# Changes to a minibinder against a Tol-Pal system-associated thioesterase

The target is the Tol-Pal system-associated acyl-CoA thioesterase from Pseudomonadota.

Target sequence: MAEAFHWPARVYWEDTDAGGVVYHARYLAFMERARSEWMRALGWDQGVLRDRDDQVFVVRAMDIDFRAPARLDDQLQVSVRLLECRGASFSVGQRIERDGNLLVEARVRIAAVRASDFRPRPIPAALLTELKPLLETP

Starting binder sequence: MTEEELEKKRKEFKESLEEFVEKLEEVLGPNDVPYSLKIIFPGPDNVEGQLDIFAKNDKIELSAKIKSDSVEEIKKKFEEFIKEWKKKKNS

Structure prediction before any mutation:
Amino acid sequence: MAEAFHWPARVYWEDTDAGGVVYHARYLAFMERARSEWMRALGWDQGVLRDRDDQVFVVRAMDIDFRAPARLDDQLQVSVRLLECRGASFSVGQRIERDGNLLVEARVRIAAVRASDFRPRPIPAALLTELKPLLETP
Amino acid sequence: MTEEELEKKRKEFKESLEEFVEKLEEVLGPNDVPYSLKIIFPGPDNVEGQLDIFAKNDKIELSAKIKSDSVEEIKKKFEEFIKEWKKKKNS
Repeated sequence: MAEAFHWPARVYWEDTDAGGVVYHARYLAFMERARSEWMRALGWDQGVLRDRDDQVFVVRAMDIDFRAPARLDDQLQVSVRLLECRGASFSVGQRIERDGNLLVEARVRIAAVRASDFRPRPIPAALLTELKPLLETP
Repeated sequence: MTEEELEKKRKEFKESLEEFVEKLEEVLGPNDVPYSLKIIFPGPDNVEGQLDIFAKNDKIELSAKIKSDSVEEIKKKFEEFIKEWKKKKNS
């Protein structure tokens, strides 16, 4: 049974236009932070991976649906759910919700590459071991 | 393509994407028009970036597909798309 990871985000003025409506580009930042914390919760610090293992994860593609706006002072929940996992790439689904109501939904395809040249590199075996159980469905 | 060249193209693409989304938001956001983006980032095997835009509600439907091996060309095509859309909205 797969569970979605959740990360909170509060909307501040810096995230919004003069009327308090969140800039759509900020949702990408909220989702990126949630992915980073998801990896950290799995035991994988991305800075350490880059410096020690010469490995980074880069976004190759995103499908994003902007359905409804978030506004100043909203308390958002940003989810991350593993959708697919291959040898050198994986995809996550992400949702941004306010009080259980869907505002933004995305699918993000991520590639494992060497930090030094961006060439494909297999997902580390230890991380793959952490990721595979997340794909098991009920 | 060298690492430095790819990193520069990805940065330029990301910056252009943020600008495009801001301009699209100026048109669609105030009207609460739902929309979707499909984004393909430049990579080591392919220098092209891609941005597909689709927006639809009961009053508005627009669609654009922008693909180029030049970030400057993508920006130009997107600006042209917004300009044409504004003309239709105002007529």

All structures and effects described here come from computation, and none has been measured experimentally.

## 1. Positions 3, 25 and 35

The binder receives glutamine in place of Glu3, aspartate in place of Glu25 and serine in place of Tyr35. Glu3 rests against target Ser116 and Asp117, Glu25 against target Tyr23 and His24, and Tyr35 against target His24 and Phe66. The combination is computed to be unfavorable and yields no reliable pose. The shorter side chains at 25 and 35 may fall short of His24, but no single change can be blamed.

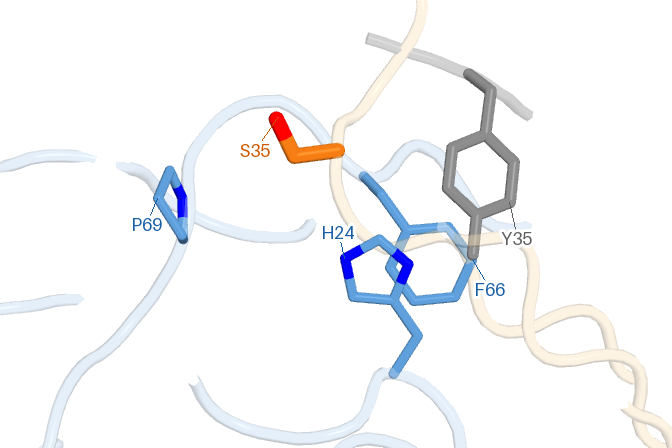
Serine in place of Tyr35, overlaid on the baseline pose near target His24, Phe66 and Pro69, with the old side chain gray, the new one orange and target residues blue. In every panel, a dashed line is a polar contact in that particular model; the description keeps to bonds found in a majority of the models.

## 2. Position 35

This mutant has phenylalanine in place of Tyr35, a residue in the binder's first strand that hydrogen-bonds to target His24 and pairs its backbone with target Phe66. The change is computed to be strongly unfavorable, leaving the binder's placement uncertain. Only the hydroxyl is removed, which suggests that the bond to His24 matters and a ring alone is insufficient.

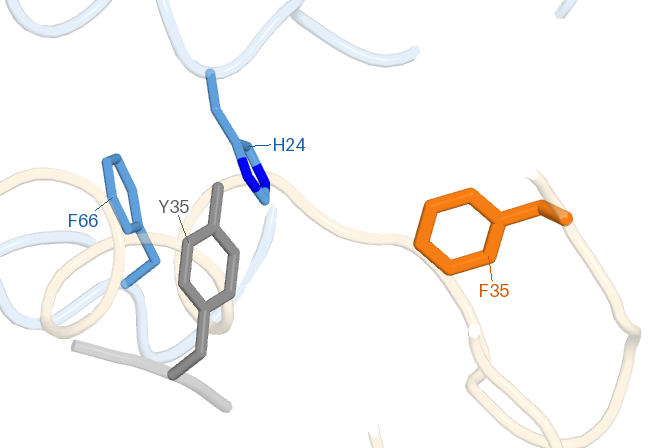
Phenylalanine in place of Tyr35, overlaid on the baseline pose near target His24 and Phe66.

## 3. Positions 36, 37 and 39

The same strand takes asparagine in place of Ser36, lysine in place of Leu37 and methionine in place of Ile39. The original residues lie against target Asp65, Phe66 and Met62, respectively. Together the changes are computed to be strongly unfavorable, and no dependable complex emerges. A charge beside Phe66 is one plausible cause, although the three effects cannot be separated.

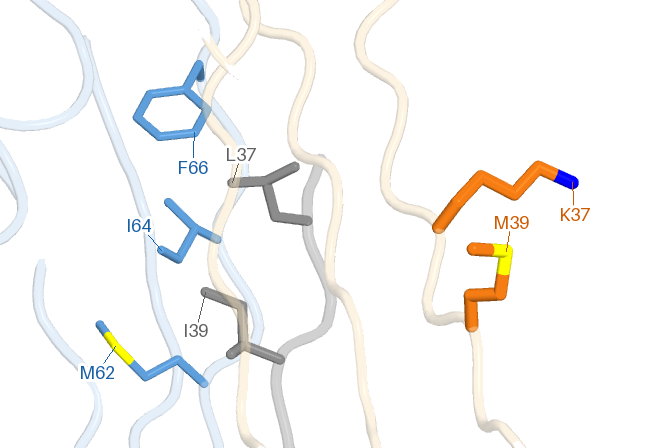
Lysine in place of Leu37 and methionine in place of Ile39, overlaid on the baseline pose near target Met62, Ile64 and Phe66.

## 4. Position 10

The binder's first helix carries leucine in place of Arg10. The arginine hydrogen-bonds to the backbone of target Val59 and touches target Phe118, while lying near the like-charged target Arg60. This mutant is computed to be strongly unfavorable, with no settled pose. Losing arginine's reach and hydrogen bonding probably outweighs any relief of repulsion.

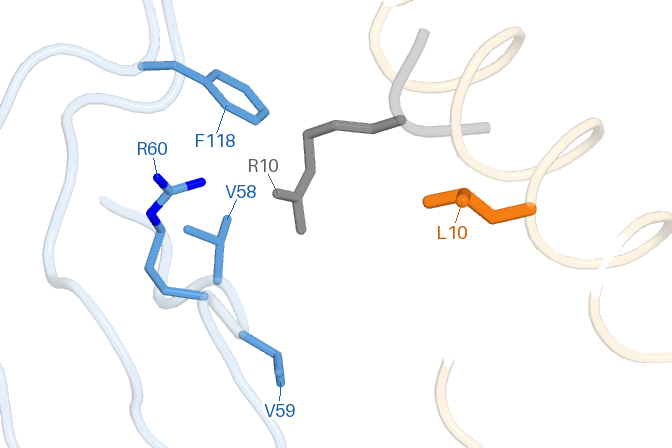
Leucine in place of Arg10, overlaid on the baseline pose near target Val58, Val59, Arg60 and Phe118.

## 5. Position 17

Here the helix has isoleucine in place of Leu17, which only grazes target Leu28. The change is computed to be about neutral and is not kept. Ile17 makes no persistent target contact, and binder Ile39 loses its packing on target Met62. Exchanging similar hydrophobic residues at so light a contact apparently costs little.

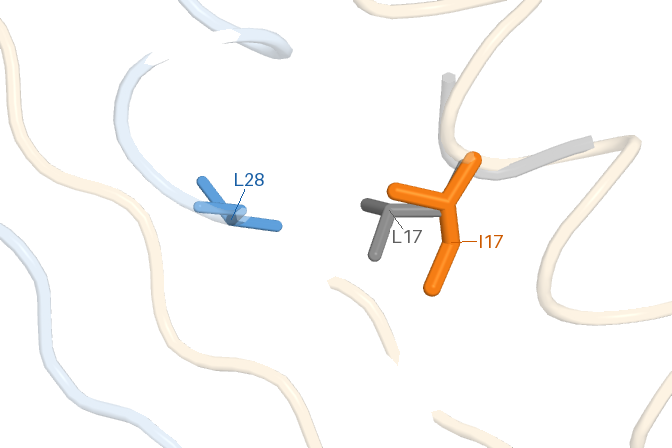
Isoleucine in place of Leu17, shown with target Leu28.

## 6. Position 42

The loop after the binder's first strand takes glutamate in place of Pro42, whose backbone hydrogen-bonds to target Arg60. The result is computed to be strongly unfavorable, and the pose becomes unreliable. Although glutamate could complement the arginine's charge, proline's rigidity may be needed to shape this loop.

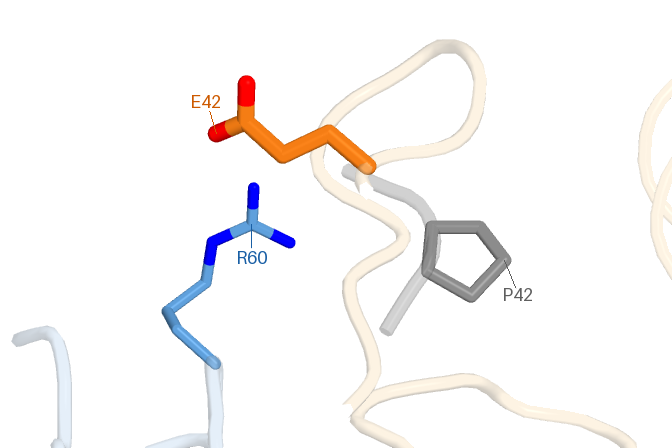
Glutamate in place of Pro42, overlaid on the baseline pose near target Arg60.

## 7. Position 18

This mutant carries leucine in place of Glu18, a helix residue in marginal contact with target Ala25. It is computed to be strongly unfavorable and has no well-defined placement. That faint contact does not explain so large an effect.

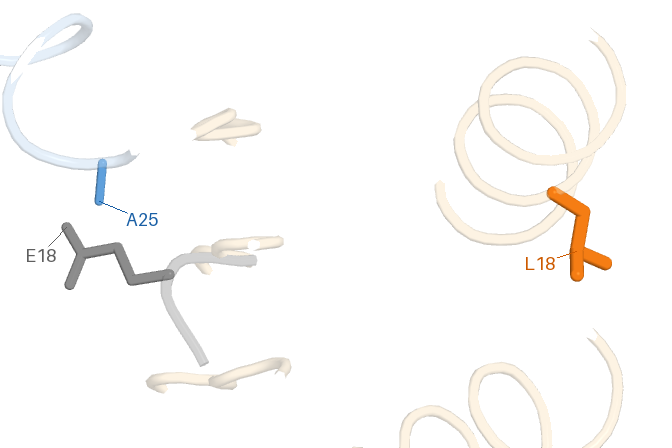
Leucine in place of Glu18, overlaid on the baseline pose near target Ala25.

## 8. Position 37, methionine

The binder has methionine in place of Leu37, which pairs its backbone with target Ile64 and packs against target Phe66. The change is computed to be strongly unfavorable, giving no trustworthy pose. Methionine is also hydrophobic, so leucine's compact, branched shape may be what supports this strand.

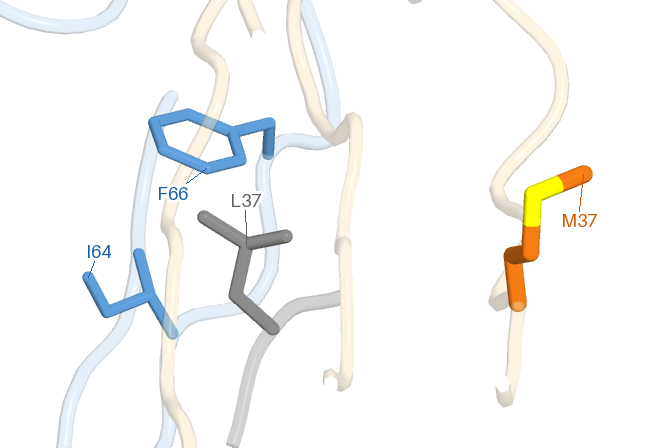
Methionine in place of Leu37, overlaid on the baseline pose near target Ile64 and Phe66.

## 9. Position 37, serine

The same site, facing target Ile64 and Phe66, receives serine in place of Leu37. This change is also computed to be strongly unfavorable, again without a settled complex. Serine, methionine and lysine can all form the same backbone bonds, so their shared outcome points to the fit of the leucine side chain.

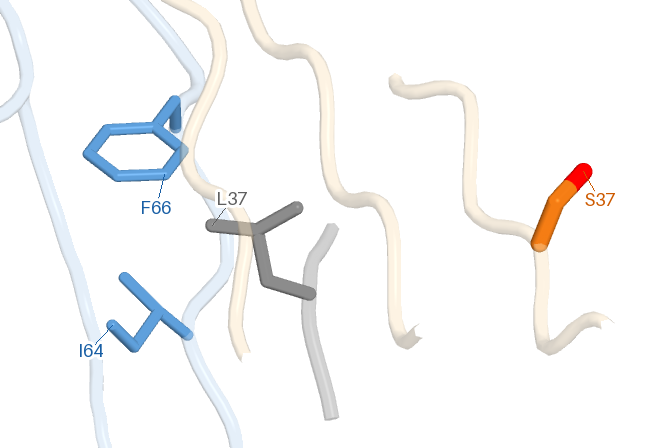
Serine in place of Leu37, overlaid on the baseline pose near target Ile64 and Phe66.

## 10. Positions 30, 31 and 34

The loop before the binder's first strand takes lysine in place of Pro30, glutamate in place of Asn31 and lysine in place of Pro34. The first two original residues make no lasting target contact, and Pro34 only brushes target Phe66 and Arg67. The set is computed to be strongly favorable and becomes the baseline.

Lys30 forms a salt bridge with target Asp17 and packs against target Val21 and His24, while Glu31 forms a salt bridge with target Arg71. Lys34 remains peripheral. Binder Arg10 and Phe41 lose their packing on target Phe118 and Met62, respectively. The two complementary charge pairs probably anchor a previously idle loop, though no change is tested alone.

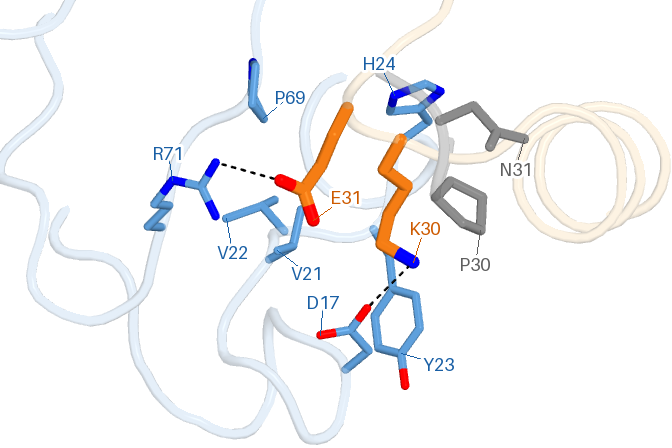
Lysine in place of Pro30 and glutamate in place of Asn31, with the old binder overlaid on the new pose near target Asp17, Val21, His24 and Arg71.

## 11. Position 39, leucine

The strand now has leucine in place of Ile39, which packs against target Met62 and pairs with its backbone. Computed to be favorable, this mutant is the new baseline. Leu39 keeps both interactions. Binder Leu17, Glu18 and Phe41 gain packing on target Leu28, Ala25 and Ala61, respectively, while binder Glu3 loses a salt bridge with target Arg119 and a repulsive approach to target Asp117. Moving the branch point away from the backbone may let neighboring residues settle closer.

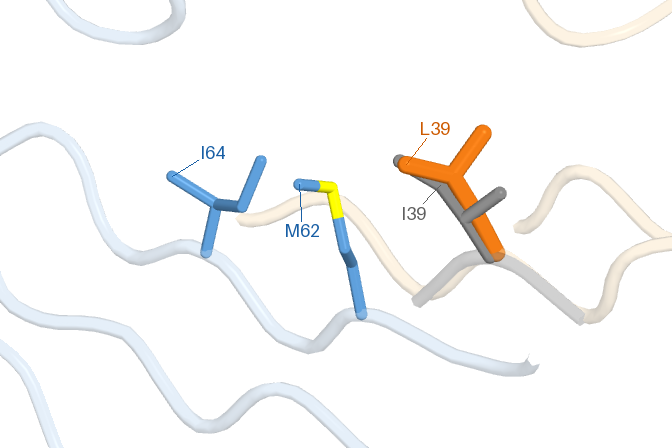
Leucine in place of Ile39, shown with target Met62 and Ile64.

## 12. Position 39, tyrosine

This mutant has tyrosine in place of Leu39, the binder residue lying against target Met62. The change is computed to be favorable and is carried forward. Tyr39 retains the backbone bond but no longer packs on Met62. In the helix, binder Leu6 gains contact with target Ser116, and binder Lys9 and Arg10 with target Phe118, while a few other helix contacts lapse. The benefit may therefore be indirect, with the larger ring adjusting how the helix sits.

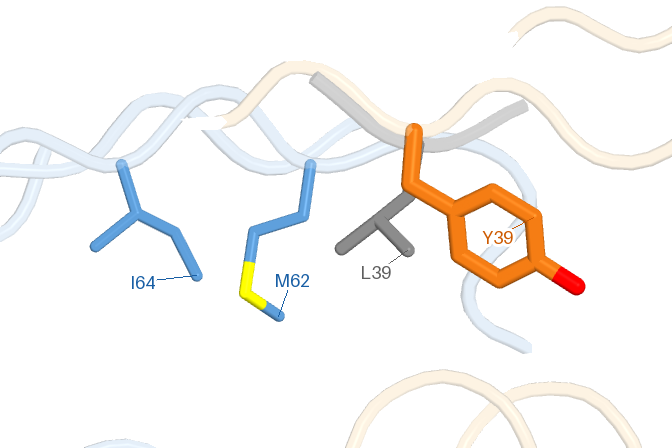
Tyrosine in place of Leu39, shown with target Met62 and Ile64.

## 13. Position 7

The helix carries lysine in place of Glu7, which has no persistent target contact in the baseline. The reversal of charge is computed to be strongly unfavorable. Lys7 also stays clear of the target. Binder Arg10 gains contact with target Val58, but binder Phe13 loses target Ala61 and Met62, and binder Leu6 loses target Ser116. Added positive charge in this lysine- and arginine-rich stretch may displace the helix.

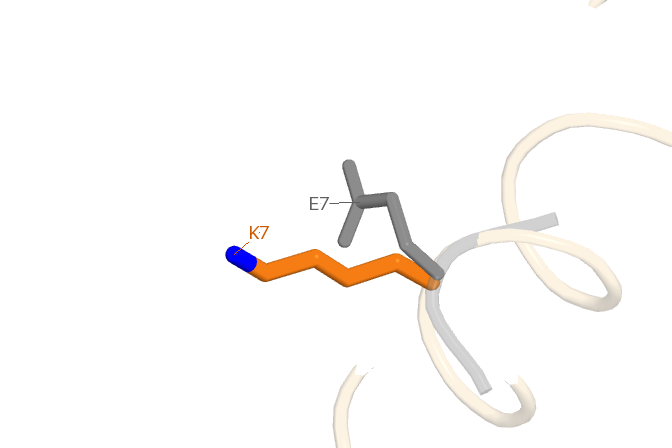
Lysine in place of Glu7, with no target residue near enough to be drawn.

## 14. Position 34

The binder has arginine in place of Lys34, which now rests against target Arg67. The effect is computed to be roughly neutral, so the baseline stands. Arg34 adds a salt bridge with target Asp65 but lies close to the positive charge of Arg67, and attraction and repulsion may cancel.

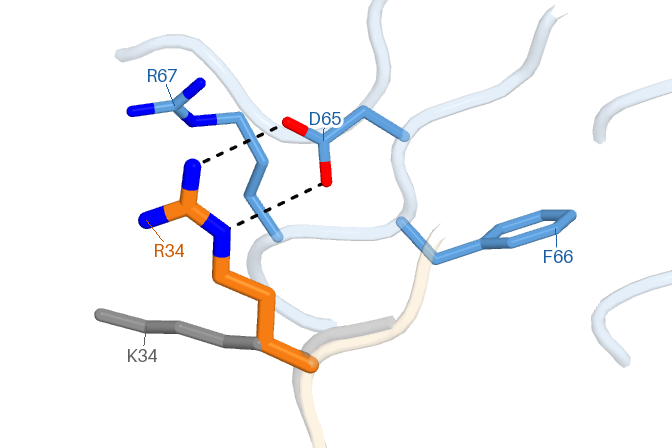
Arginine in place of Lys34, shown with target Asp65, Phe66 and Arg67.

## 15. Positions 21, 30 and 41

The binder receives leucine in place of Val21, valine in place of Lys30 and aspartate in place of Phe41. Binder Val21 touches target His24 and Phe66, Lys30 forms its salt bridge with target Asp17, and Phe41 lies along target Arg60. The combination is computed to be strongly unfavorable.

Leu21 shifts to target Ala25 and Leu28. Val30 packs on target Val21 and His24 but cannot pair with Asp17, whereas Asp41 gains a salt bridge with Arg60. Binder Leu6, Lys9 and Phe13 each lose a contact. The new charge pair seemingly fails to offset these losses, which cannot be assigned to one change.

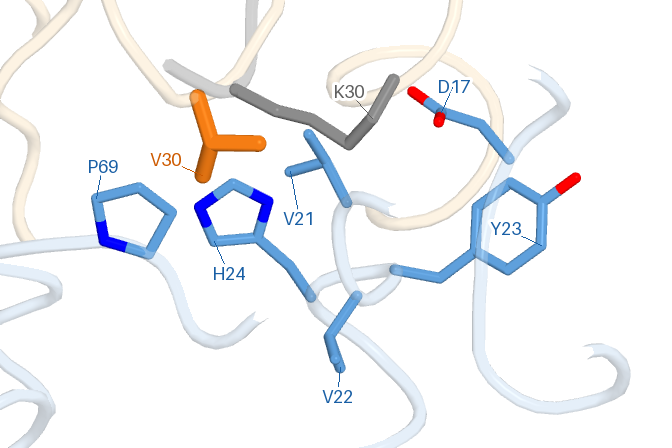
Valine in place of Lys30, shown with target Asp17, Val21, Tyr23 and His24.

## 16. Position 6

The helix has valine in place of Leu6, which packs against target Ser116 and Asp117. This change is computed to be essentially neutral and is not adopted. Val6 only skims target residues 115 to 118, and binder Pro42 loses its backbone bond to target Arg60. Packing at this end of the helix appears to contribute little.

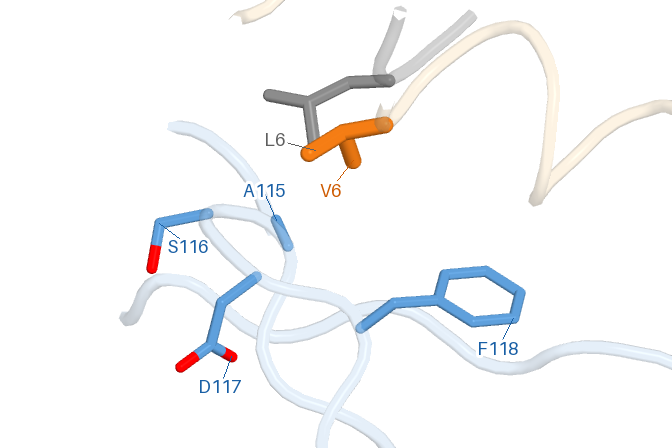
Valine in place of Leu6, shown with target Ala115, Ser116, Asp117 and Phe118.

## Final design and the preferences of the target

The best design is mutant 12, which carries Lys30, Glu31, Lys34 and Tyr39. It is computed to be strongly favorable relative to the start, and its interface is predicted with confidence.

Final binder sequence: MTEEELEKKRKEFKESLEEFVEKLEEVLGKEDVKYSLKYIFPGPDNVEGQLDIFAKNDKIELSAKIKSDSVEEIKKKFEEFIKEWKKKKNS

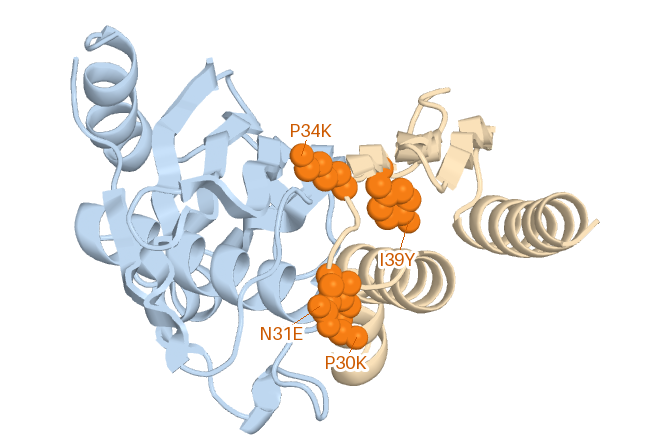
The final complex, with the target pale blue, the binder pale orange and side chains that differ from the start shown as orange spheres.

The predictions favor a binder strand that pairs, through positions 35, 37, 39 and 41, with the backbone of target Phe66, Ile64, Met62 and Arg60. They favor tyrosine at 35 to hydrogen-bond with target His24, leucine at 37 and proline at 42. At 39, tyrosine is preferred to leucine, and leucine to isoleucine. In the preceding loop, the favored arrangement sets a positive residue at 30 against target Asp17 and a negative one at 31 against target Arg71. In the best model, the helix lays Phe13 and Leu17 on a largely hydrophobic surface around target Met62, and Arg10 on target Phe118.

The predictions argue against removing the Tyr35 hydroxyl, replacing Leu37 or Pro42, putting leucine at 10 or 18, or putting lysine at 7, although most of these were tested only in the starting design. Conservative changes at 6, 17 and 34 appear tolerated, and an added salt bridge does not by itself ensure better predicted binding.